Engineer: The target is a TRASH domain-containing protein from Bacillota: MKLQEVDSSTSYHSGYGAGSGEVIREEYKCPCGNGKVIYEKDDIPGFKETNIYSTCKECDEKFEFGRGTAKEKK

The starting antibody Fv, numbered sequentially along each chain, is: VH: EVQLVESGGGLVQPGGSLRLSCATSGYYLSGFAMHWMRQAPGKGLEWVAGISIYEGIISYADSVKGRFTISVDKSKNTLYLQMNSLRAEDTAVYYCARLIRPFLRYPEHNRDVWGQGTLVTVSS VL: DIQMTQSPSSLSASVGDRVTITCRASQDISGFLNWYQQKPGKAPKLLIYYADRLESGVPSRFSGSGSGTDYTLTISSLQPEDFATYYCQQRSGDKITFGAGTKVEIK

Modelled complex:
């Protein structure tokens, strides 16, 4: 299913001498509506990582999340 | 609460193979990056391998590249380390971990977490 | 690959002492440097991340500083529970490197 986006931002982080980069955050309403699904991407010289998770424990146990998407587990 | 439990360690001869497992609970594994570290008896910590599960990006320490394979079974919420062509210098306690990010927004969901470790001994 | 030179390899100190441990990277790691504490038979415990940020639940006597290639962990007033081995960890790029460790012993 597609999730409703409720906020998004891109900010810049100066880093310690390696140059600036982007910190991307997207927030979506979770499937039950009581929490959020968070997409976080650090795209900074020297550190690049993507995490996707829910602030709702019930939804985190029931769904696998993508960027703005959810699929039921099992 | 997030828990990581390693298993599959044991005694193996040089040239042998072993598969380590890291059972995860309290979060969905495919949403995070995961790592294997090791520590030889009486020695310091060494990073072995990492996987960004969502993006499918994998990296290895040079000392294990070509011999070790990191992987995930999403249906079992389990991280693996397949170790082939084992050498005496691979003898260590092996830890799996989810490592903290530098730019936390939700620290309660992004804590640094390590398992208890599993011992691998490579000896004739 | 990025090498981490950690010093000293060991030190002896008394309760209440100020303890300083250093790590030097072989190249600029842009503050992507963590500090870990490890006690015998236990997994490492994160103290400091991103050079100077205190992990939740870690006492304020621990602090980190540094930039570029040179980083420092300070314990302002050593306590009995602080006798352990300390490791720096760099996270710049796709590979991770630890320092060799510093064993802090009671004198």
């Amino acid at each position: 299913m597609k999730l409703q986006e409720v906020d998004s931002s891109t900010s810049y982080h100066s880093g310690y001498g390696a140059g600036s980069g982007e910190v991307i955050r997207e927030e979506y309403k979770c499937p039950c509506g009581n929490g959020k699904v968070i997409y976080e991407k650090d795209d900074i010289p020297g550190f690049k990582e993507t995490n996707i998770y829910s602030t709702c424990k019930e939804c985190d146990e029931k769904f696998e999340f993508g960027r703005g998407t959810a699929k039921e587990k099992k | 609460e997030v828990q990581l439990v390693e298993s599959g360690g044991g005694l193996v001869q040089p040239g042998g193979s072993l598969r380590l497992s890291c059972a995860t609970s309290g979060y969905y594994l495919s949403g995070f990056a995961m790592h294997w570290m090791r520590q030889a008896p009486g020695k310091g910590l060494e990073w072995v391998a990492g996987i960004s599960i969502y993006e499918g990006i994998i990296s290895y320490a040079d000392s294990v590249k070509g011999r070790f394979t990191i992987s995930v079974d999403k249906s079992k919420n389990t991280l693996y380390l397949q170790m082939n062509s084992l050498r005496a210098e691979d003898t260590a306690v092996y830890y799996c971990a989810r490592l903290i990010r530098p730019f936390l927004r939700y620290p309660e969901h992004n804590r640094d977490v390590w398992g208890q470790g599993t011992l691998v001994t490579v000896s004739s | 690959d990025i090498q981490m030179t950690q010093s000293p390899s060991s030190l002896s100190a008394s309760v209440g002492d100020r303890v300083t441990i250093t790590c030097r990277a072989s190249q600029d790691i842009s503050g992507f440097l963590n500090w870990y504490q490890q006690k015998p038979g236990k997994a490492p415990k994160l103290l400091i991340y991103y050079a100077d940020r205190l992990e939740s639940g870690v006492p304020s006597r621990f602090s980190g500083s540094g930039s570029g290639t040179d980083y420092t962990l300070t314990i302002s007033s050593l306590q009995p529970e602080d006798f352990a081995t300390y490791y720096c960890q760099q996270r710049s790029g796709d590979k991770i490197t630890f320092g060799a460790g510093t064993k802090v012993e009671i004198k």

Analyst: Every structure and binding effect here is a computational prediction, not a measurement.

Engineer: Do VH Ser52→Gln and Glu55→Asp, in CDR-H2, make the association less stable?

Analyst: No, the predicted association becomes more stable, and both edits carry forward. VH Ser52 only grazes target Thr50, whereas glutamine hydrogen-bonds to the backbone of target Lys48 and rests against Glu49. VH Asp55 keeps the hydrogen bond to target Thr50 with a shorter side chain. Glutamine's reach may help, but the paired edits cannot be credited separately.

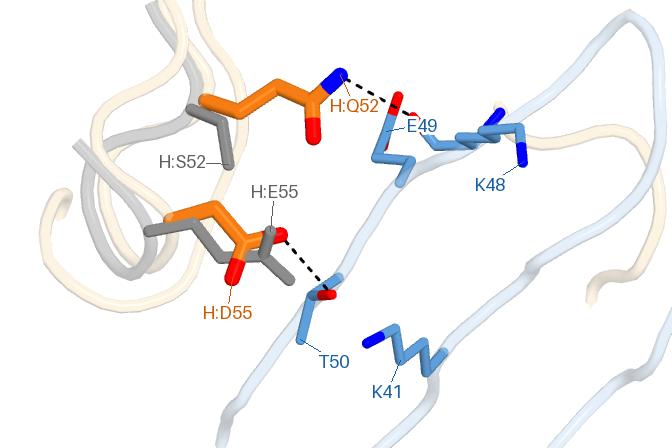
VH Ser52→Gln and Glu55→Asp, with old side chains gray, new ones orange, and target Lys48, Glu49 and Thr50 blue. Each close-up shows one of several predicted models, with close polar atoms joined by dashes; a bond that most other predictions lack is treated as absent in the text.

Engineer: Do VH Ser30→Asn and VL Phe32→Ile tend to improve or spoil binding?

Analyst: They tend to spoil predicted binding, so the running best stands. In CDR-H1, position 30 stays marginal, near target Glu64. In CDR-L1, isoleucine still meets target Gly46 and Phe47, though perhaps less snugly than a flat ring.

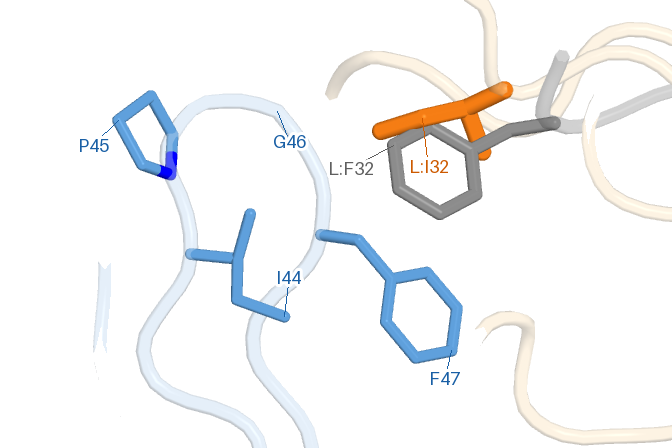
VL Phe32→Ile beside target Gly46 and Phe47.

Engineer: Do VH Tyr54→Gln and VL Phe32→Tyr improve complementarity at the interface?

Analyst: No, modelled binding worsens, and neither is kept. VH Gln54 still touches target Thr50 and Ile52, and VL Tyr32 still touches target Gly46 and Phe47. A polar amide may cover the hydrophobic isoleucine less well than a ring does.

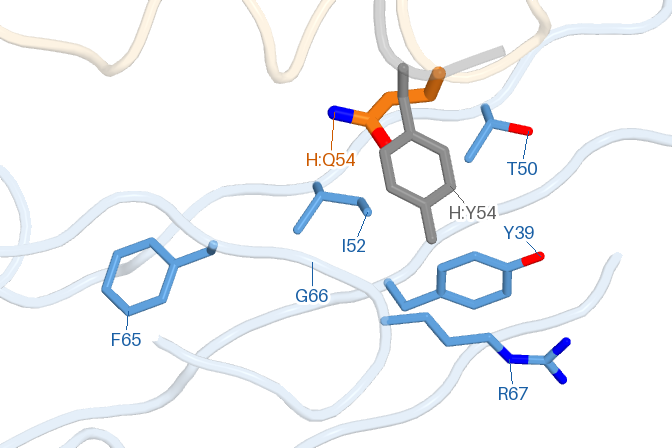
VH Tyr54→Gln beside target Thr50, Ile52 and Gly66.

Engineer: Do VH Tyr28→Arg and Phe103→Thr make the association less stable?

Analyst: Yes, it is predicted to be less stable, so both are dropped. In CDR-H1, arginine reaches target Asp60 but puts a positive charge beside Lys73, which tyrosine contacts. In CDR-H3, threonine gains a hydrogen bond to target Asp42 but gives up phenylalanine's contacts with His13 and Ile44. Repulsion and lost packing could both contribute.

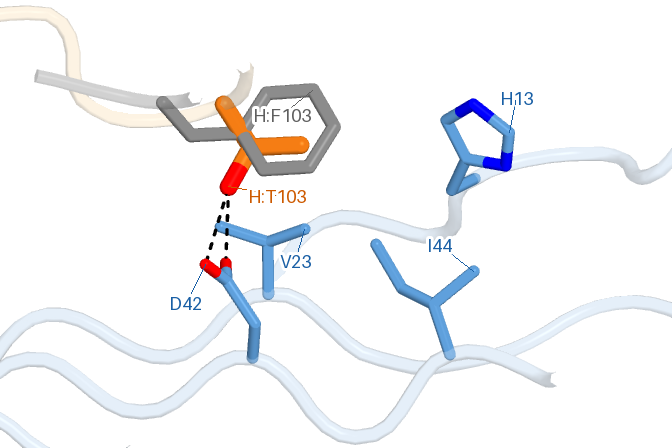
VH Phe103→Thr among target His13, Val23, Asp42 and Ile44.

Engineer: Are VH Asp55→Ala and Arg105→Asp likely to improve or spoil binding?

Analyst: They are expected to spoil it, and the running best stays. Alanine cannot keep aspartate's hydrogen bond to target Thr50, and VH Asp105 loses arginine's contact with target Arg25. Neither new side chain finds a steady partner, which may explain the decline.

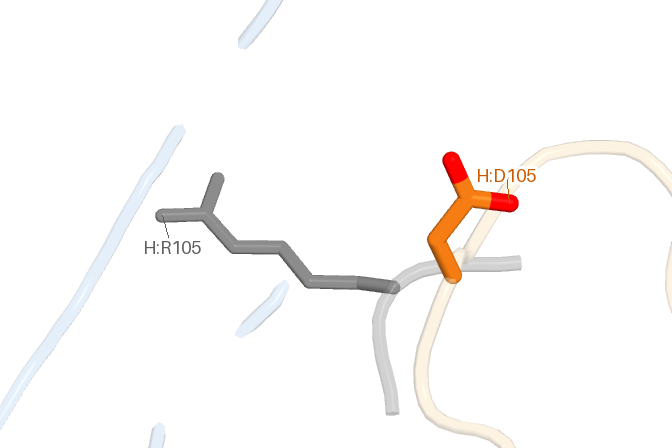
VH Arg105→Asp, with the old binder laid onto the new pose and no target residue close enough to draw.

Engineer: Do VH Asp55→Ser and Pro102→Phe improve the fit to the target?

Analyst: No, computed binding worsens, so neither stays. Serine loses the hydrogen bond to target Thr50. In CDR-H3, phenylalanine lies against target Phe47 as proline does, but lacks the backbone constraint that may shape this loop.

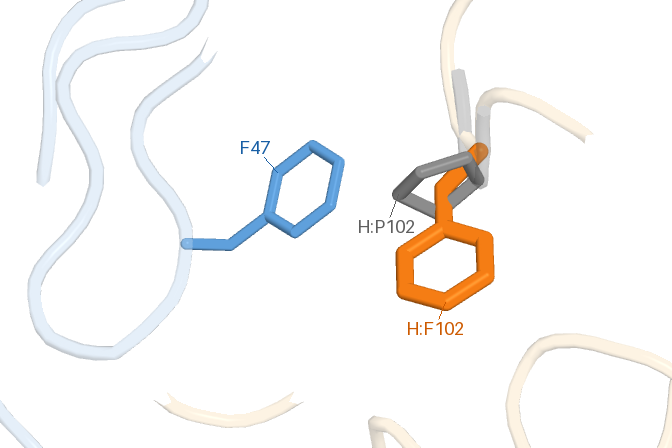
VH Pro102→Phe beside target Phe47.

Engineer: Does the design with VH Pro102→Leu and VL Phe32→Tyr associate less stably?

Analyst: Yes, predicted stability falls, and it is set aside. Both positions keep touching target Phe47, and tyrosine adds a hydrogen bond to the backbone of target Pro45. However, VH Tyr106 loses target Glu27 and Ile38, suggesting a shift in CDR-H3.

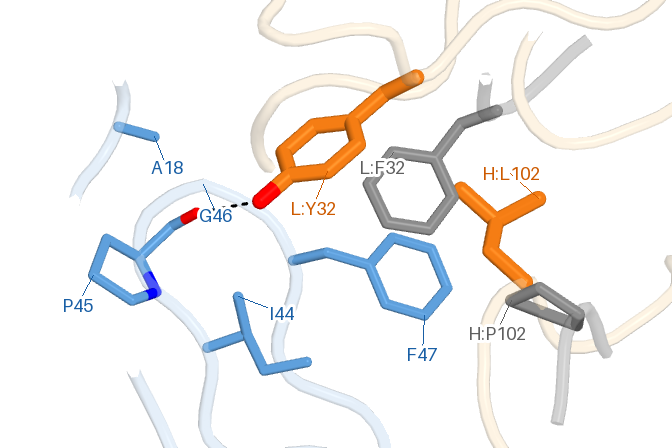
VL Phe32→Tyr and VH Pro102→Leu near target Pro45, Gly46 and Phe47.

Engineer: Do VH Tyr106→Phe and His109→Met, in CDR-H3, tend to help or harm binding?

Analyst: They tend to harm modelled binding and are discarded. Without the hydroxyl, VH Phe106 loses the hydrogen bond to target Glu27, though it still meets Ile38 and Tyr53. Methionine keeps histidine's contact with target Tyr53 but not Thr55. A new salt bridge from VH Arg105 to target Glu40 apparently does not compensate.

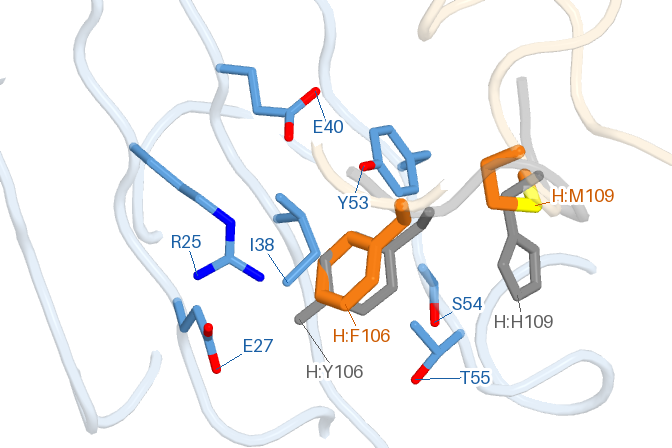
VH Tyr106→Phe and His109→Met near target Glu27, Ile38, Tyr53 and Thr55.

Engineer: Do VH Tyr54→Gln and VL Gly93→Asp improve complementarity?

Analyst: No, predicted binding worsens, leaving the running best in place. VH Gln54 retains target Thr50 and Ile52, and VL Asp93, in CDR-L3, retains the backbone hydrogen bond with target Gly46. The contacts do not explain the loss.

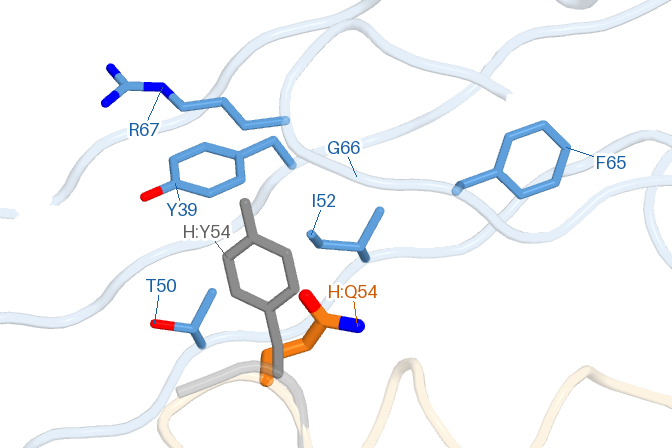
VH Tyr54→Gln near target Thr50, Ile52 and Phe65.

Engineer: Do VH Pro102→Val and Phe103→Tyr destabilize the association?

Analyst: Yes, the computed association is less stable, and neither carries forward. Valine keeps target Phe47, and tyrosine keeps target His13, Val23 and Ile44. The cost may be indirect, since VH Arg101 and Tyr106 lose hydrogen bonds to target Glu49 and Glu27, respectively.

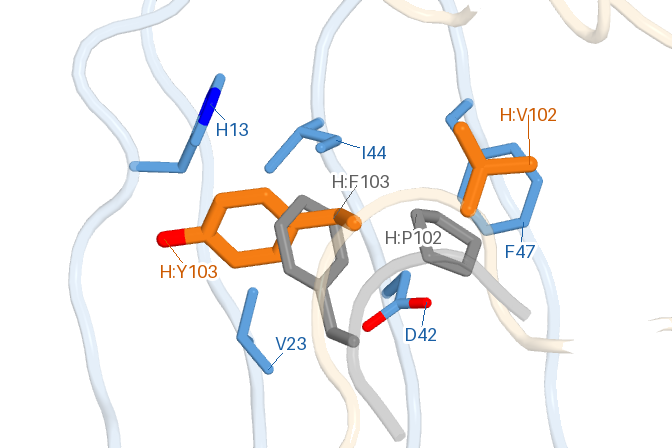
VH Pro102→Val and Phe103→Tyr near target His13, Val23, Ile44 and Phe47.

Engineer: Do VH Arg101→Ser and His109→Tyr tend to improve or spoil binding?

Analyst: They tend to improve predicted binding, and this design becomes the running best. In CDR-H3, arginine's salt bridges to target Glu40, Asp42 and Glu49 give way to serine's hydrogen bond with Glu49. Tyrosine covers target Tyr53 and Thr55, as histidine does. Burying a bulky, charged arginine may cost more than its salt bridges repay, or the larger ring may fit better. Neither edit is tested alone.

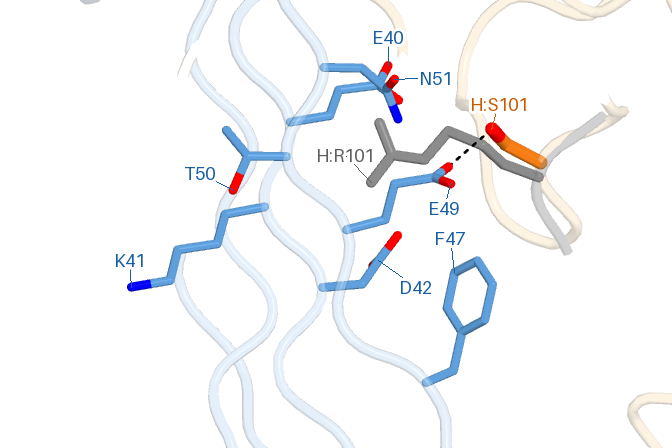
VH Arg101→Ser among target Glu40, Asp42, Glu49 and Asn51.

Engineer: Do VH Gly31→Val and Ser101→Asn improve the fit at the interface?

Analyst: No, modelled binding worsens, so both are dropped. In CDR-H1, valine keeps glycine's backbone hydrogen bond with target Ile52 and adds packing against Ile52 and Tyr53. Asparagine keeps the bond to target Glu49 and also touches Phe47. VH Lys74 loses a contact with target Glu64, but the cause is unclear.

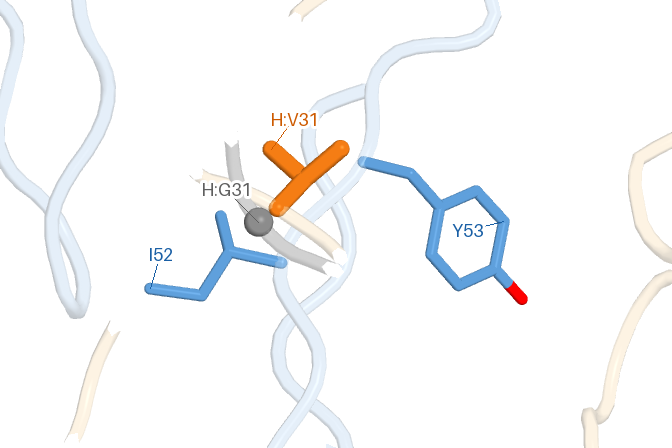
VH Gly31→Val beside target Ile52 and Tyr53.

Engineer: Do VH Gly31→Ile and Tyr109→Ser make the association less stable?

Analyst: No, predicted stability is about the same, and the running best stands. Isoleucine preserves the backbone bond and adds contact with target Ile52 and Tyr53. Serine gives up target Tyr53 and Thr55 and only brushes Ser54. Packing gained at one site may offset packing lost at the other.

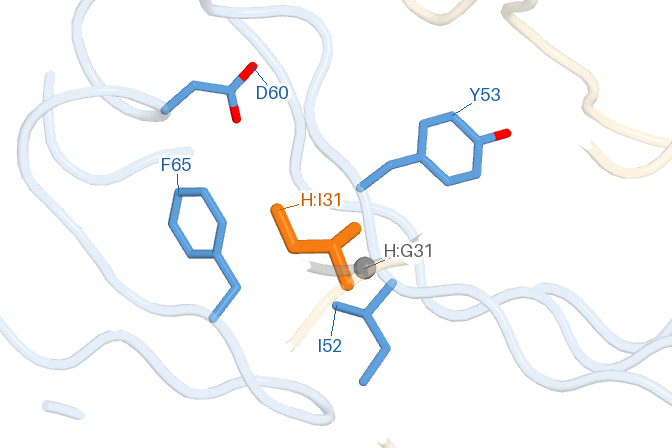
VH Gly31→Ile near target Ile52, Tyr53, Asp60 and Phe65.

Engineer: Are VH Tyr28→Ser and Leu104→Ser likely to help or harm binding?

Analyst: They are expected to help, and both join the running best. VH position 28 trades contact with target Tyr53 for a hydrogen bond from its own backbone to target Asp60. In CDR-H3, leucine lies against target Glu40, Asn51 and Tyr53, whereas serine hydrogen-bonds to Glu40 and Tyr53. VH Asn110 also gains a bond to that tyrosine. A hydroxyl plausibly suits this polar patch better, though either edit could drive the gain.

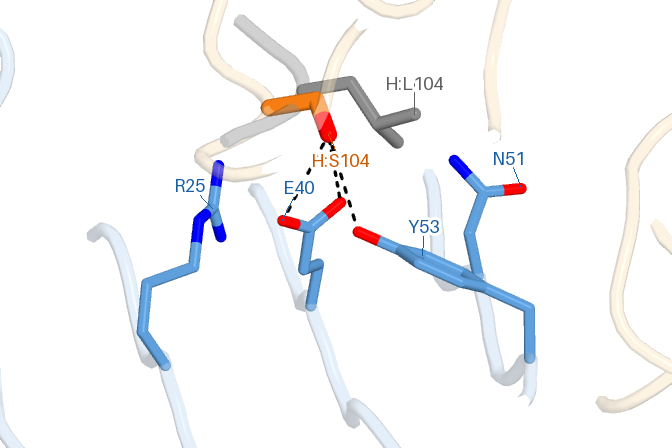
VH Leu104→Ser among target Arg25, Glu40, Asn51 and Tyr53.

Engineer: Do VH Ser28→Gln and Tyr54→Met improve complementarity?

Analyst: No, computed binding is essentially unchanged, and neither is adopted. Glutamine makes additional hydrogen bonds around target Asp60 and Phe63, while methionine keeps target Ile52 but loses Thr50 and Gly66. The effects may cancel.

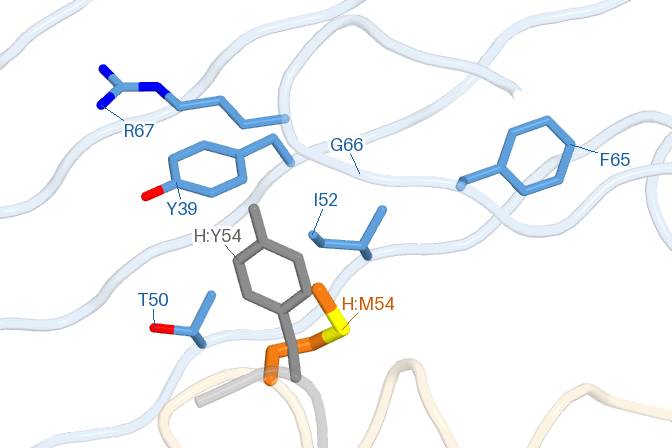
VH Tyr54→Met near target Thr50, Ile52 and Gly66.

Engineer: Do VH Asp55→Leu and Ser104→Glu destabilize the association?

Analyst: Yes, predicted stability falls, so the running best stays. Leucine touches target Thr50 but cannot keep the hydrogen bond. Glutamate loses serine's bonds to target Glu40 and Tyr53 and hardly meets either, perhaps because the acidic side chains repel.

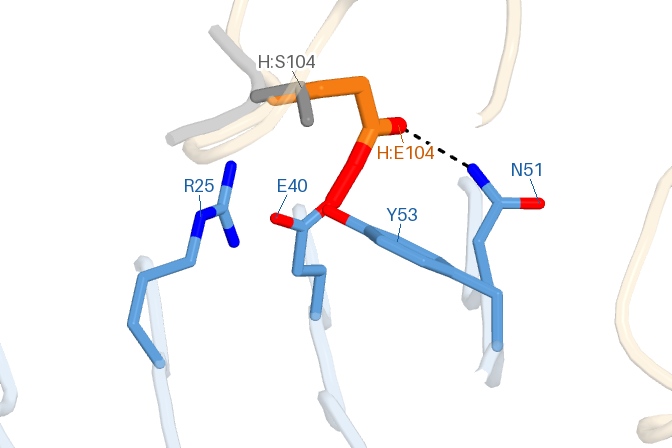
VH Ser104→Glu near target Glu40, Asn51 and Tyr53.

Engineer: Do VH Tyr54→Phe and VL Asp94→Gly tend to improve or spoil binding?

Analyst: They seem to do neither in the predictions, and are not kept. Phenylalanine preserves the contacts with target Thr50, Ile52 and Gly66, suggesting that the hydroxyl is dispensable here. In CDR-L3, aspartate has no steady partner, and glycine only skims target Gly46.

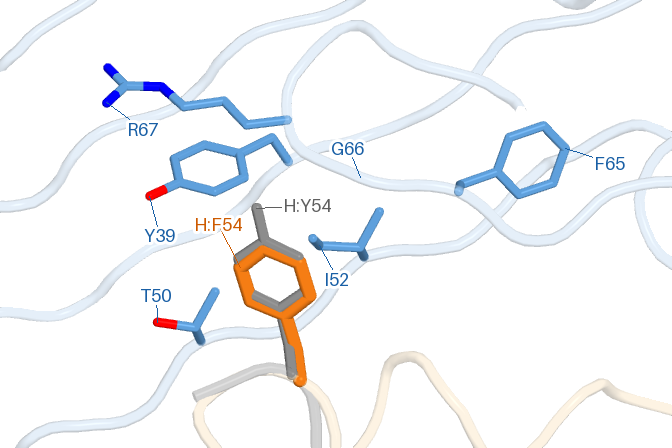
VH Tyr54→Phe beside target Thr50, Ile52 and Gly66.

Engineer: Which design is best overall?

Analyst: The one carrying VH Tyr28→Ser, Ser52→Gln, Glu55→Asp, Arg101→Ser, Leu104→Ser and His109→Tyr, with VL unchanged. Its predicted binding is far better than the starting design's, and its interface is modelled with confidence. Its sequence is: VH: EVQLVESGGGLVQPGGSLRLSCATSGYSLSGFAMHWMRQAPGKGLEWVAGIQIYDGIISYADSVKGRFTISVDKSKNTLYLQMNSLRAEDTAVYYCARLISPFSRYPEYNRDVWGQGTLVTVSS VL: DIQMTQSPSSLSASVGDRVTITCRASQDISGFLNWYQQKPGKAPKLLIYYADRLESGVPSRFSGSGSGTDYTLTISSLQPEDFATYYCQQRSGDKITFGAGTKVEIK

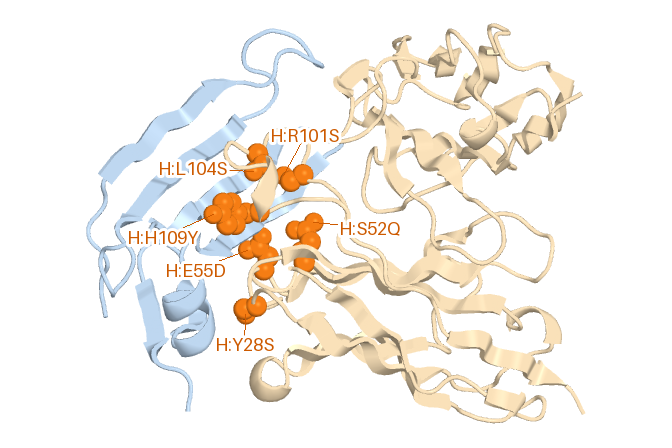
The whole final complex, with the target pale blue, the binder pale orange and the side chains that differ from the start as orange spheres.

Engineer: What does this target want from a binder?

Analyst: The predictions favor small, polar side chains at VH 101 and 104, near target Glu40 and Glu49. They also favor hydrogen-bonding groups in CDR-H2, with VH Gln52 reaching the backbone of target Lys48 and VH Asp55 holding target Thr50. VH Gly31 and VL Gly93 pair backbone to backbone with target Ile52 and Gly46. Salt bridges join VH Arg105 to target Asp7 and Glu27, VH Lys74 to target Glu64, and VL Arg91 to target Glu49.

Rings supply much of the packing. VH Pro102 and VL Phe32 meet target Phe47, VH Phe103 meets target His13 and Ile44, and VH Phe32, Tyr106 and Tyr109 gather around target Tyr53. At VH 54, a hydrophobic side chain against target Ile52 seems preferred.

The predictions discourage replacing VH Asp55, Pro102, Phe103 or VL Phe32, removing the hydroxyl of VH Tyr106, and placing glutamine at VH 54 or an acid at VH 104 or 105. Because the edits come in pairs, each of these preferences is an inference. Overall, the favored designs match polar patches with polar groups while preserving the ring contacts around them.